# A Nanobody Against a Nocardia Phosphopantetheine-Binding Protein: Design Notes

The target is a phosphopantetheine-binding protein from Nocardia.

Target sequence: MANETPTFHIVRQRLSEVLQIDETAIEPEAMLLALPGVDSLRLVEVVVRVENDLGVSLLNQEESLLKVRTVADLADLAELTERSR

Starting nanobody, numbered sequentially along the chain: QVQLQESGGGLVQAGGSLRLSCAASGGTLSNYNMGWFRQAPGKEREFVAASREKYGSSYYADSVRGRFTISRDNAKNTVYLEMNSLKPEDTAVYYCAAVDPGSFGIGSPDDFDFWGQGTQVTVSS

Predicted complex (target, then binder):
Amino acid sequence: MANETPTFHIVRQRLSEVLQIDETAIEPEAMLLALPGVDSLRLVEVVVRVENDLGVSLLNQEESLLKVRTVADLADLAELTERSR
Amino acid sequence: QVQLQESGGGLVQAGGSLRLSCAASGGTLSNYNMGWFRQAPGKEREFVAASREKYGSSYYADSVRGRFTISRDNAKNTVYLEMNSLKPEDTAVYYCAAVDPGSFGIGSPDDFDFWGQGTQVTVSS
């Protein structure tokens, strides 16, 4: 039943590493700002690592980033950006 | 383009249950993120529940979590909202909505492109 995409897996892995939390605690609809250990600097680091993994630019998409609330939102933005390059 | 038609609304006593249906035509529901919204008189349309197809996940407004369930029947090309423990505050017109899963965001009316006409739910005290 895994609906996980490669991009979702990357985002979850980088969240796990940077926040030092178990990947199993990172569900698609989990709110990014409610994840244990989160702060703005750590989220920026996650995004940078995802950018490097995928070869995309995300931090410059200010309007889109304002819509990102959950782990799935971030993964979907990253995937959409990857497909548009 | 997909067209959506809600049904199953009506009058129900507080504490009762109701199941809303949203039948799709002109498109296949498994290709869309689906949502339910509601609008009470004099209020703005508000989020109720969404189903994100890509992850097989569901998200609910706090006011309905534990009482409402969104589900899909892909064979019937229909999405449902099962509503239990209904309260007078749930009285509203309920709308089904859809968006191509290639976009992101599912918590706001602005995130959805296709809308049904709505079905009235009235919960009497």
């Amino acid at each position: 039943m895994a609906n996980e995409t490669p991009t979702f897996h990357i985002v979850r892995q980088r969240l796990s590493e940077v926040l030092q939390i178990d990947e199993t605690a990172i569900e698609p609809e989990a709110m990014l700002l409610a994840l244990p250990g989160v702060d703005s600097l750590r989220l920026v680091e996650v995004v940078v690592r995802v950018e490097n993994d995928l070869g995309v630019s995300l931090l410059n998409q200010e309007e889109s980033l304002l819509k990102v609330r959950t782990v799935a939102d971030l993964a979907d933005l990253a995937e959409l950006t990857e497909r548009s390059r | 383009q997909v067209q959506l038609q809600e049904s199953g609304g009506g009058l129900v006593q507080a504490g009762g249950s109701l199941r809303l249906s949203c039948a799709a035509s002109g498109g296949t529901l498994s290709n869309y993120n689906m949502g339910w919204f509601r609008q009470a008189p004099g209020k703005e349309r508000e989020f109720v529940a969404a189903s994100r197809e890509k992850y097989g996940s569901s998200y609910y407004a706090d006011s309905v979590r534990g009482r409402f369930t969104i589900s899909r029947d892909n064979a019937k090309n229909t999405v449902y909202l099962e509503m239990n423990s209904l309260k007078p505050e749930d009285t509203a017109v309920y709308y089904c909505a859809a968006v191509d899963p290639g976009s992101f965001g599912i918590g706001s009316p602005d995130d959805f492109d296709f809308w049904g006409q709505g079905t009235q739910v009235t919960v009497s005290s």

Every structure in these notes is a computed model, and every ranking comes from scoring the interfaces in such models, not from a measurement.

Round 1. Two edits went into CDR3 of the nanobody: F104M and D111N. F104 lay against S64, K67, V68, D76 and L77 of the target, a patch of helix and adjoining loop, while D111 only grazed K67. The pair ranked worse, and the working design stayed as it was. The model no longer placed the nanobody with confidence, so there were no new contacts to read. Losing the aromatic ring, the negative charge, or both may have mattered; the round cannot separate them.

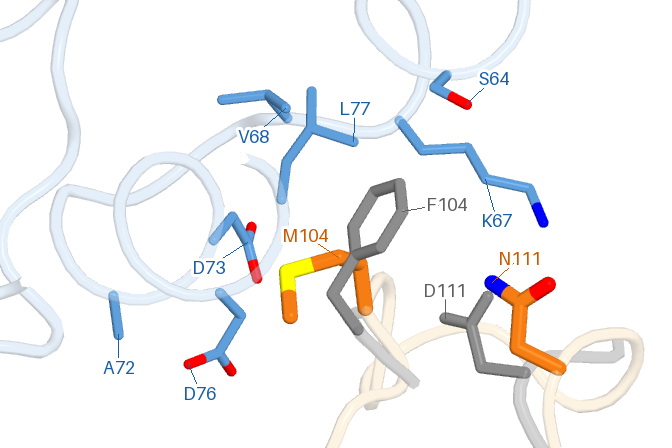
F104M and D111N laid onto the earlier design's pose, near S64, K67, V68, D76 and L77 (old side chains gray, new ones orange, target residues blue). In every panel, a dashed line is a polar contact in that particular model; the text goes by what most predictions agree on, which may be fewer bonds.

Round 2. The edit was F104Y, at the same CDR3 position, where F104 still covered S64, K67, V68, D76 and L77. It was predicted to be harmless, ranking about level, and was not carried forward. Y104 kept most of that surface, exchanged V68 for L80, and hydrogen-bonded to S64, both to its side chain and to its backbone. Tyrosine keeps the aromatic ring, which probably explains why little was lost, but the added hydrogen bonds brought no visible gain.

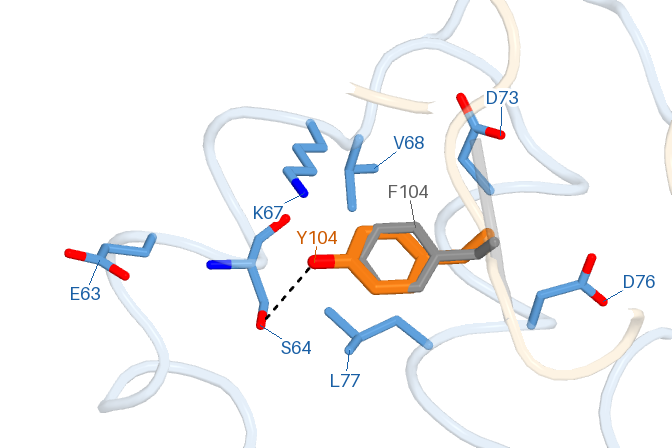
F104Y beside target residues S64, K67, D76 and L77.

Round 3. Two more CDR3 edits were made together: G102I and D111Q. G102 just reached L80 on a target helix, and D111 just reached K67. The pair ranked better, and both edits were carried forward. The new side chains themselves made only marginal contact, I102 with R83 and Q111 with K67. Nearby, F104 now also met L80, and the binder's D110 formed a salt bridge with K67. Isoleucine adds nonpolar bulk that glycine lacks, which may have helped, but neither edit can be credited alone.

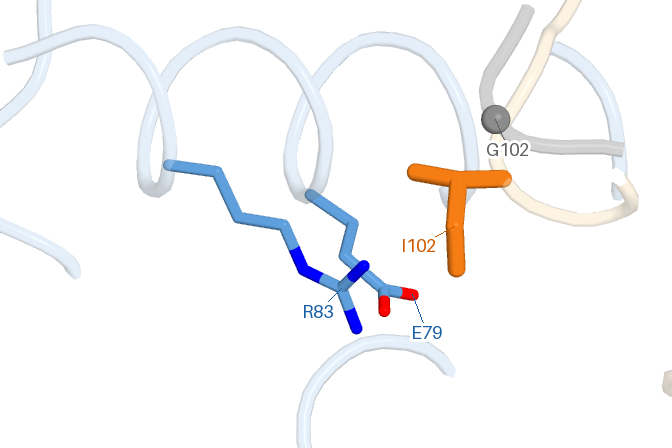
G102I beside target residues E79 and R83.

Round 4. G56R in CDR2 was combined with S108F in CDR3. Neither G56 nor S108 had a steady contact with the target. The result was a tie with the working design, which was kept. R56 reached A2, F108 lay across K67 and R69, and Q111 settled against K67. More contact surface did not translate into a better predicted interface here, and the contacts do not say why.

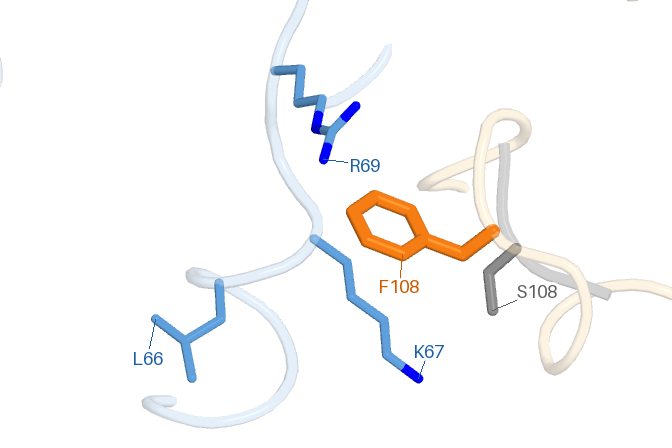
S108F beside target residues L66, K67 and R69.

Round 5. The single edit was R52L in CDR2. R52 formed salt bridges with the target's E29, D73 and D76, hydrogen-bonded to T70 and rested on A72. The edit was computed to be highly unfavorable and was dropped. No trustworthy placement of the nanobody remained. Leucine is nonpolar and cannot answer three acidic residues, which is the likely reason.

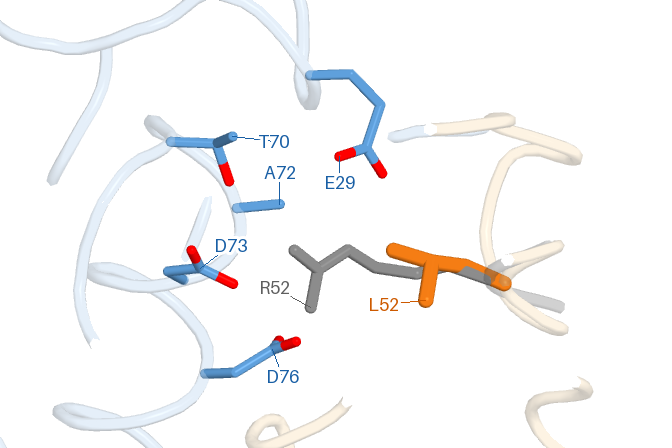
R52L laid onto the earlier design's pose, near E29, T70, A72, D73 and D76.

Round 6. Also in CDR2, K54R exchanged one positively charged side chain for another. K54 rested on T5 and formed salt bridges with D76 and E79 on a target helix. The variant scored far below the working design, which stayed unchanged. The predicted pose became unreliable. Since the charge was kept, arginine's larger, differently shaped head group may have been the difficulty in this background.

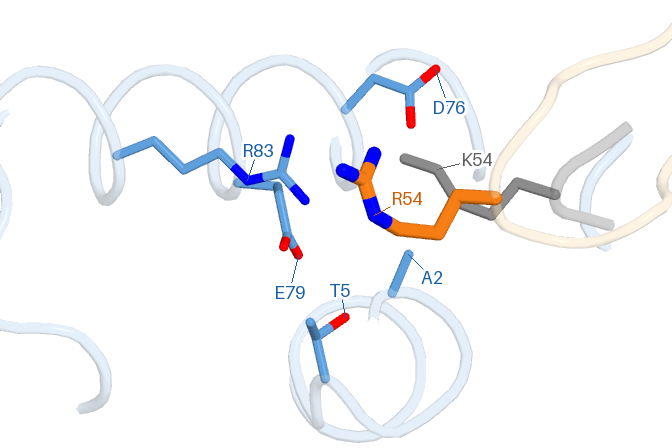
K54R beside target residues T5, D76, E79 and R83.

Round 7. Three CDR2 edits came together: R52T, Y55F and S57D. R52 held E29, D73 and D76 by salt bridges; Y55 sat among N3, F8, P28, A72 and D76, with a hydrogen bond to D76; S57 hydrogen-bonded to E29. The modelled interaction became much weaker, and none of the edits was kept. Again the pose could not be trusted. The set removes a positive charge and adds a negative one near acidic residues, a plausible cause, though the three effects cannot be untangled.

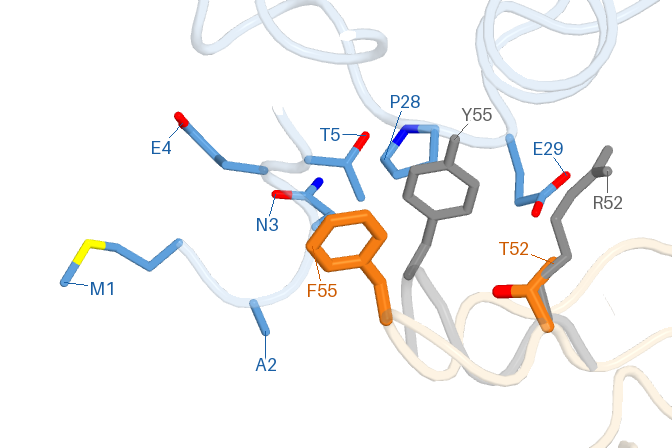
R52T and Y55F laid onto the earlier design's pose, near N3, P28 and E29.

Round 8. Three CDR3 edits were combined: F104Y, G107D and S108F. F104 covered S64, K67, D76, L77 and L80, while G107 and S108 had no steady contact. This variant ranked far better, and all three edits joined the working design. Y104 hydrogen-bonded to S64 and touched D73 as well as K67, L77 and L80. D107 formed a salt bridge with R69, despite lying near the like-charged D73, and F108 lay against K67 and R69. I102 now met E79 and L80, and the backbones of G105 and K67 hydrogen-bonded. An acidic side chain suits the basic R69, but the gain belongs to the trio: F104Y alone, and S108F alongside G56R, had each made little difference in earlier backgrounds.

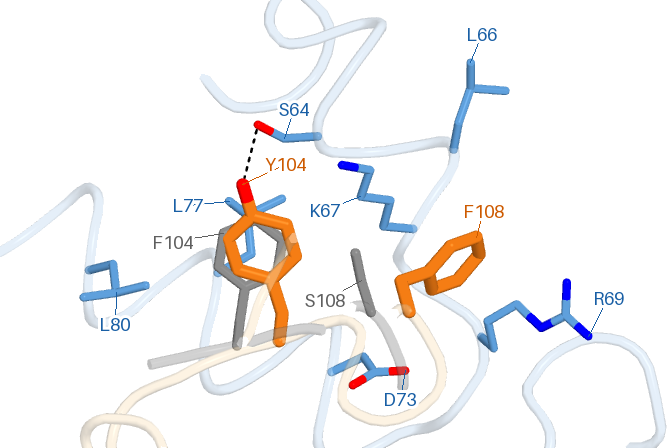
F104Y and S108F beside target residues S64, K67, R69, D73, L77 and L80.

Round 9. R52L returned, this time with D110F in CDR3. R52 still held E29, D73 and D76, and D110 formed a salt bridge with K67. The pair was predicted to be very harmful and was rejected. Confidence in the pose was lost once more. Both edits replace a charged side chain with a nonpolar one opposite charged partners. R52L had already failed by itself, so D110F's share is unknown.

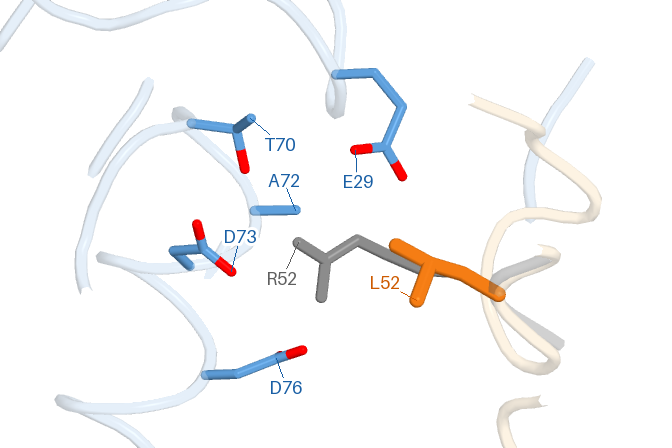
R52L laid onto the earlier design's pose, near E29, T70, A72, D73 and D76.

Round 10. The edit was F108H in CDR3, where F108 lay across K67 and R69. It ranked worse, and F108 was retained. H108 kept K67 but lost R69. Histidine is smaller and more polar than phenylalanine, so it probably covers this part of the target less well.

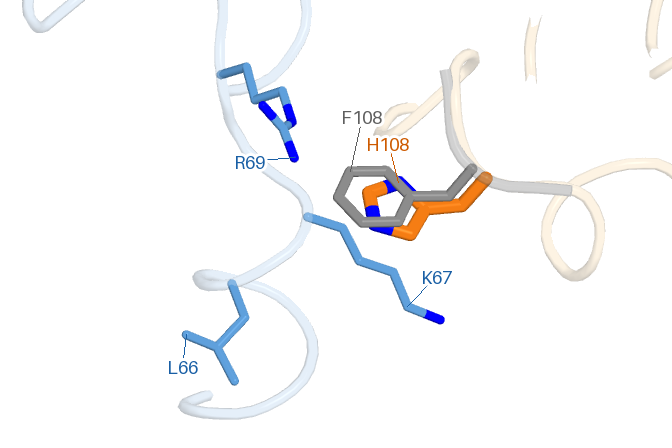
F108H beside target residues L66, K67 and R69.

Round 11. S58G in CDR2 was paired with I102M in CDR3. S58 only brushed E29, while I102 rested on E79, L80 and R83. The variant scored far below the working design, which was left alone. Curiously, G58 and M102 touched the same target residues as before. The changes were elsewhere: Y55 lost its packing with D76 and gained E4, and S57 no longer packed against E29. Glycine may have loosened the CDR2 loop, but this is tentative, and I102M was never tested alone.

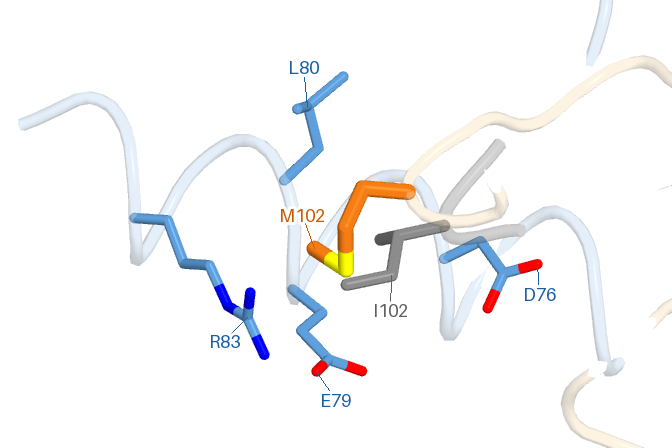
I102M beside target residues D76, E79, L80 and R83.

Round 12. Position 108 was revisited with F108M, replacing the ring that covered K67 and R69. The edit was computed to be strongly unfavorable, and F108 stayed. Like histidine before it, M108 kept K67 and lost R69. Methionine is nonpolar but has no ring, so the site seems to need a side chain both aromatic and nonpolar.

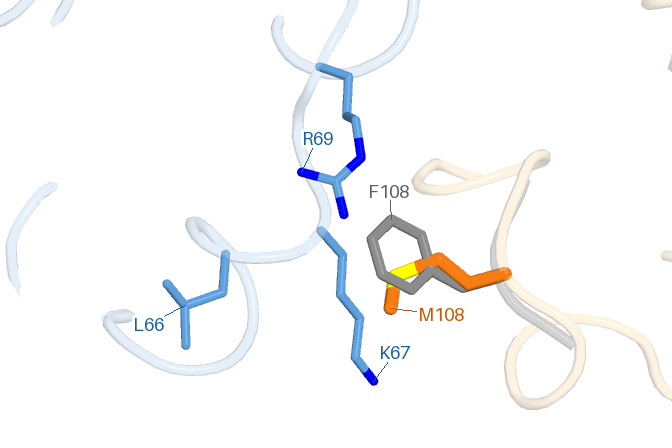
F108M beside target residues L66, K67 and R69.

Round 13. K54R was tried again, now on a working design that carried Y104, D107 and F108. K54 had the same contacts as before: T5, D76 and E79. This time the edit was predicted to be helpful, and R54 was carried forward. R54 kept T5 and the salt bridge with E79, but lost the one with D76 and came near the like-charged R83; R52 also lost its salt bridge with D76. These contacts do not explain the gain. What the round does show is that an edit's value can depend on its background.

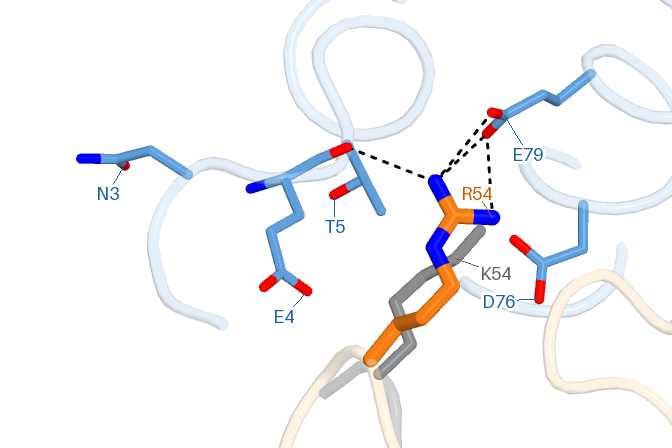
K54R beside target residues T5, D76 and E79.

Round 14. Y59I in CDR2 was joined with I102F in CDR3. Y59 lay against E29 and M31 in a target loop, and I102 against E79, L80 and R83. The modelled interaction weakened greatly, and both edits were discarded. I59 lost M31 and hardly reached E29, F102 lost L80, and the G105 backbone bond to K67 disappeared. New salt bridges from R52 and R54 to D76 did not compensate. Isoleucine's smaller size probably cost contact at position 59, but the two edits cannot be separated.

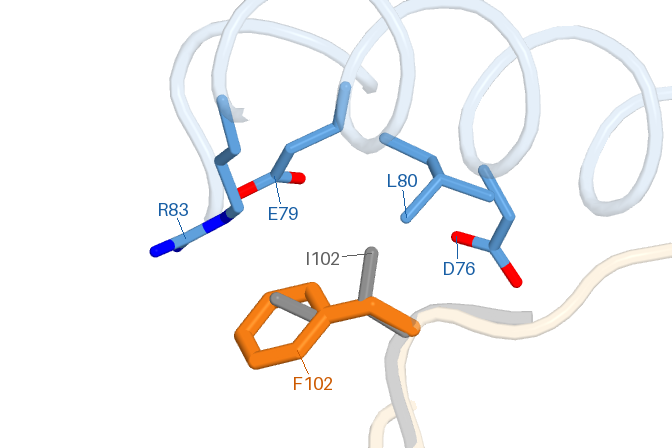
I102F beside target residues D76, E79, L80 and R83.

Round 15. Three edits were made: G56R and S58A in CDR2, and D100R in CDR3. G56 and D100 had no steady contact, and S58 only skimmed E29. The outcome was no real change, and the working design was kept. R56 and R100 still found no steady partner, and A58 skimmed E29 as S58 had. Side chains that do not reach the target have little chance to alter the interface, whatever their charge.

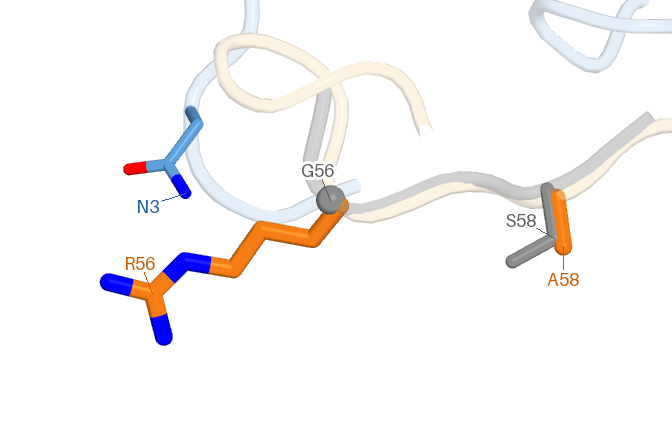
G56R and S58A near target residue N3.

Round 16. R52Y in CDR2 was combined with S103K in CDR3. R52 held E29 and D73 by salt bridges, hydrogen-bonded to T70 and rested on A72; S103 just met D76. The pair ranked far worse and was not kept. Y52 retained A72 and a hydrogen bond to D73 but lost E29 and T70, while K103 gained nothing firm. Tyrosine can hydrogen-bond but lacks arginine's positive charge, a likely part of the loss.

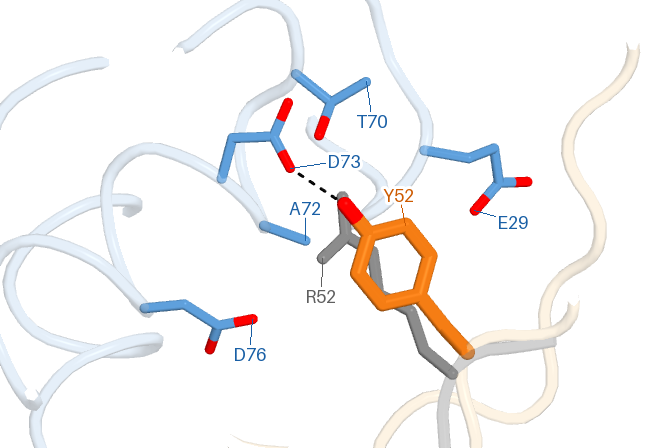
R52Y beside target residues E29, T70, A72, D73 and D76.

Round 17. Three edits were combined: Y55S and Y59K in CDR2, and D107W in CDR3. Y55 nestled among F8, P28, A72 and D76 and hydrogen-bonded to D76; Y59 covered E29 and M31; D107 formed a salt bridge with R69. The variant was predicted to be severely harmful, and the working design stood. No dependable pose survived. Two aromatic rings and a matched charge were lost at once, so the blame cannot be divided.

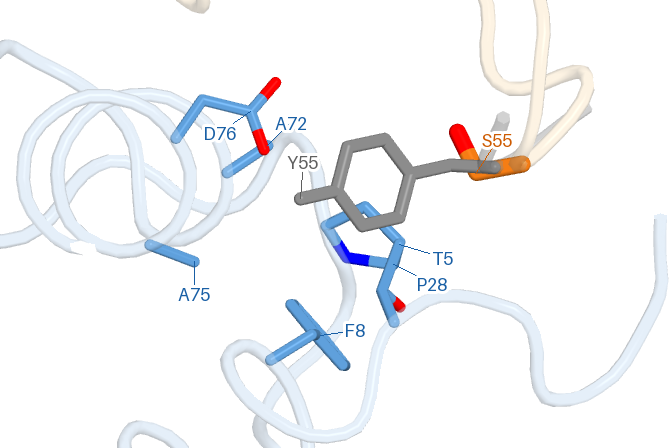
Y55S laid onto the earlier design's pose, near F8, P28, A72 and D76.

Round 18. The last edit was I106L in CDR3, where I106 only just met D73. It ranked about the same, and I106 was kept. L106 met D73 just as lightly. The two side chains are similar in size and both nonpolar, so a neutral result is unsurprising.

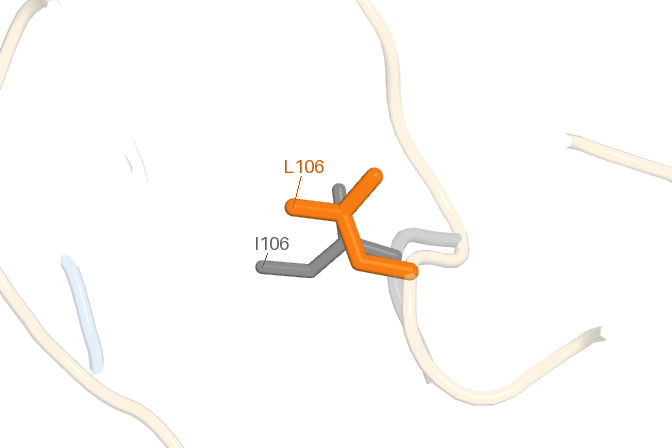
I106L, with no target residue close enough to be drawn.

The overall best was therefore the design from round 13, which carries K54R, G102I, F104Y, G107D, S108F and D111Q and is predicted to rank far better than the start.

Final nanobody sequence: QVQLQESGGGLVQAGGSLRLSCAASGGTLSNYNMGWFRQAPGKEREFVAASRERYGSSYYADSVRGRFTISRDNAKNTVYLEMNSLKPEDTAVYYCAAVDPISYGIDFPDQFDFWGQGTQVTVSS

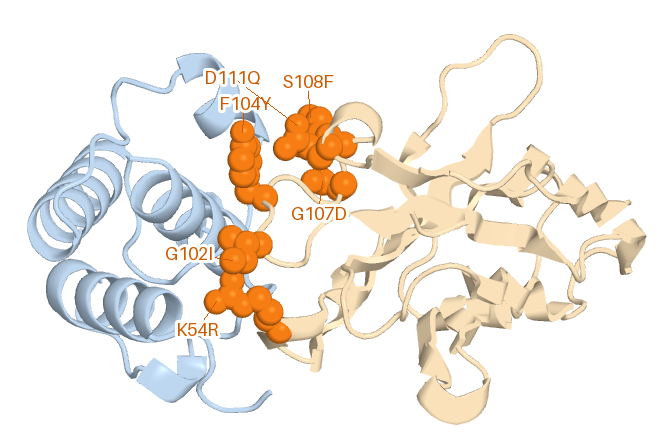
The whole final complex, target pale blue and binder pale orange, with side chains that differ from the start as orange spheres.

What this target wants from a binder, as far as the predictions go, is charge matched to charge, with aromatic rings in between. In CDR2, position 52 favors arginine, facing E29 and D73: leucine failed alone, and threonine and tyrosine failed in combinations. Position 54 favors a positive charge near E79, with arginine preferred over lysine only in the later background. Tyrosine is the safer choice at 55 and 59, though every replacement there was tested alongside other edits.

In CDR3, position 104 favors an aromatic ring over S64, K67 and L77; phenylalanine and tyrosine were interchangeable when compared directly. Position 108 favors phenylalanine against K67 and R69, with histidine worse and methionine much worse. Acidic residues at 107 and 110 suit the basic R69 and K67, and isoleucine at 102 suits the surface around L80, but these three rest on combined edits.

The predictions advise against removing the positive charge at 52 or trimming the ring at 108. They also caution against adding negative charge beside E29, and against glycine at 58, though neither was isolated. Positions 56, 100 and 106 appear tolerant and offer little to gain. Finally, an edit that failed early may deserve a second trial once its surroundings have changed, as K54R showed.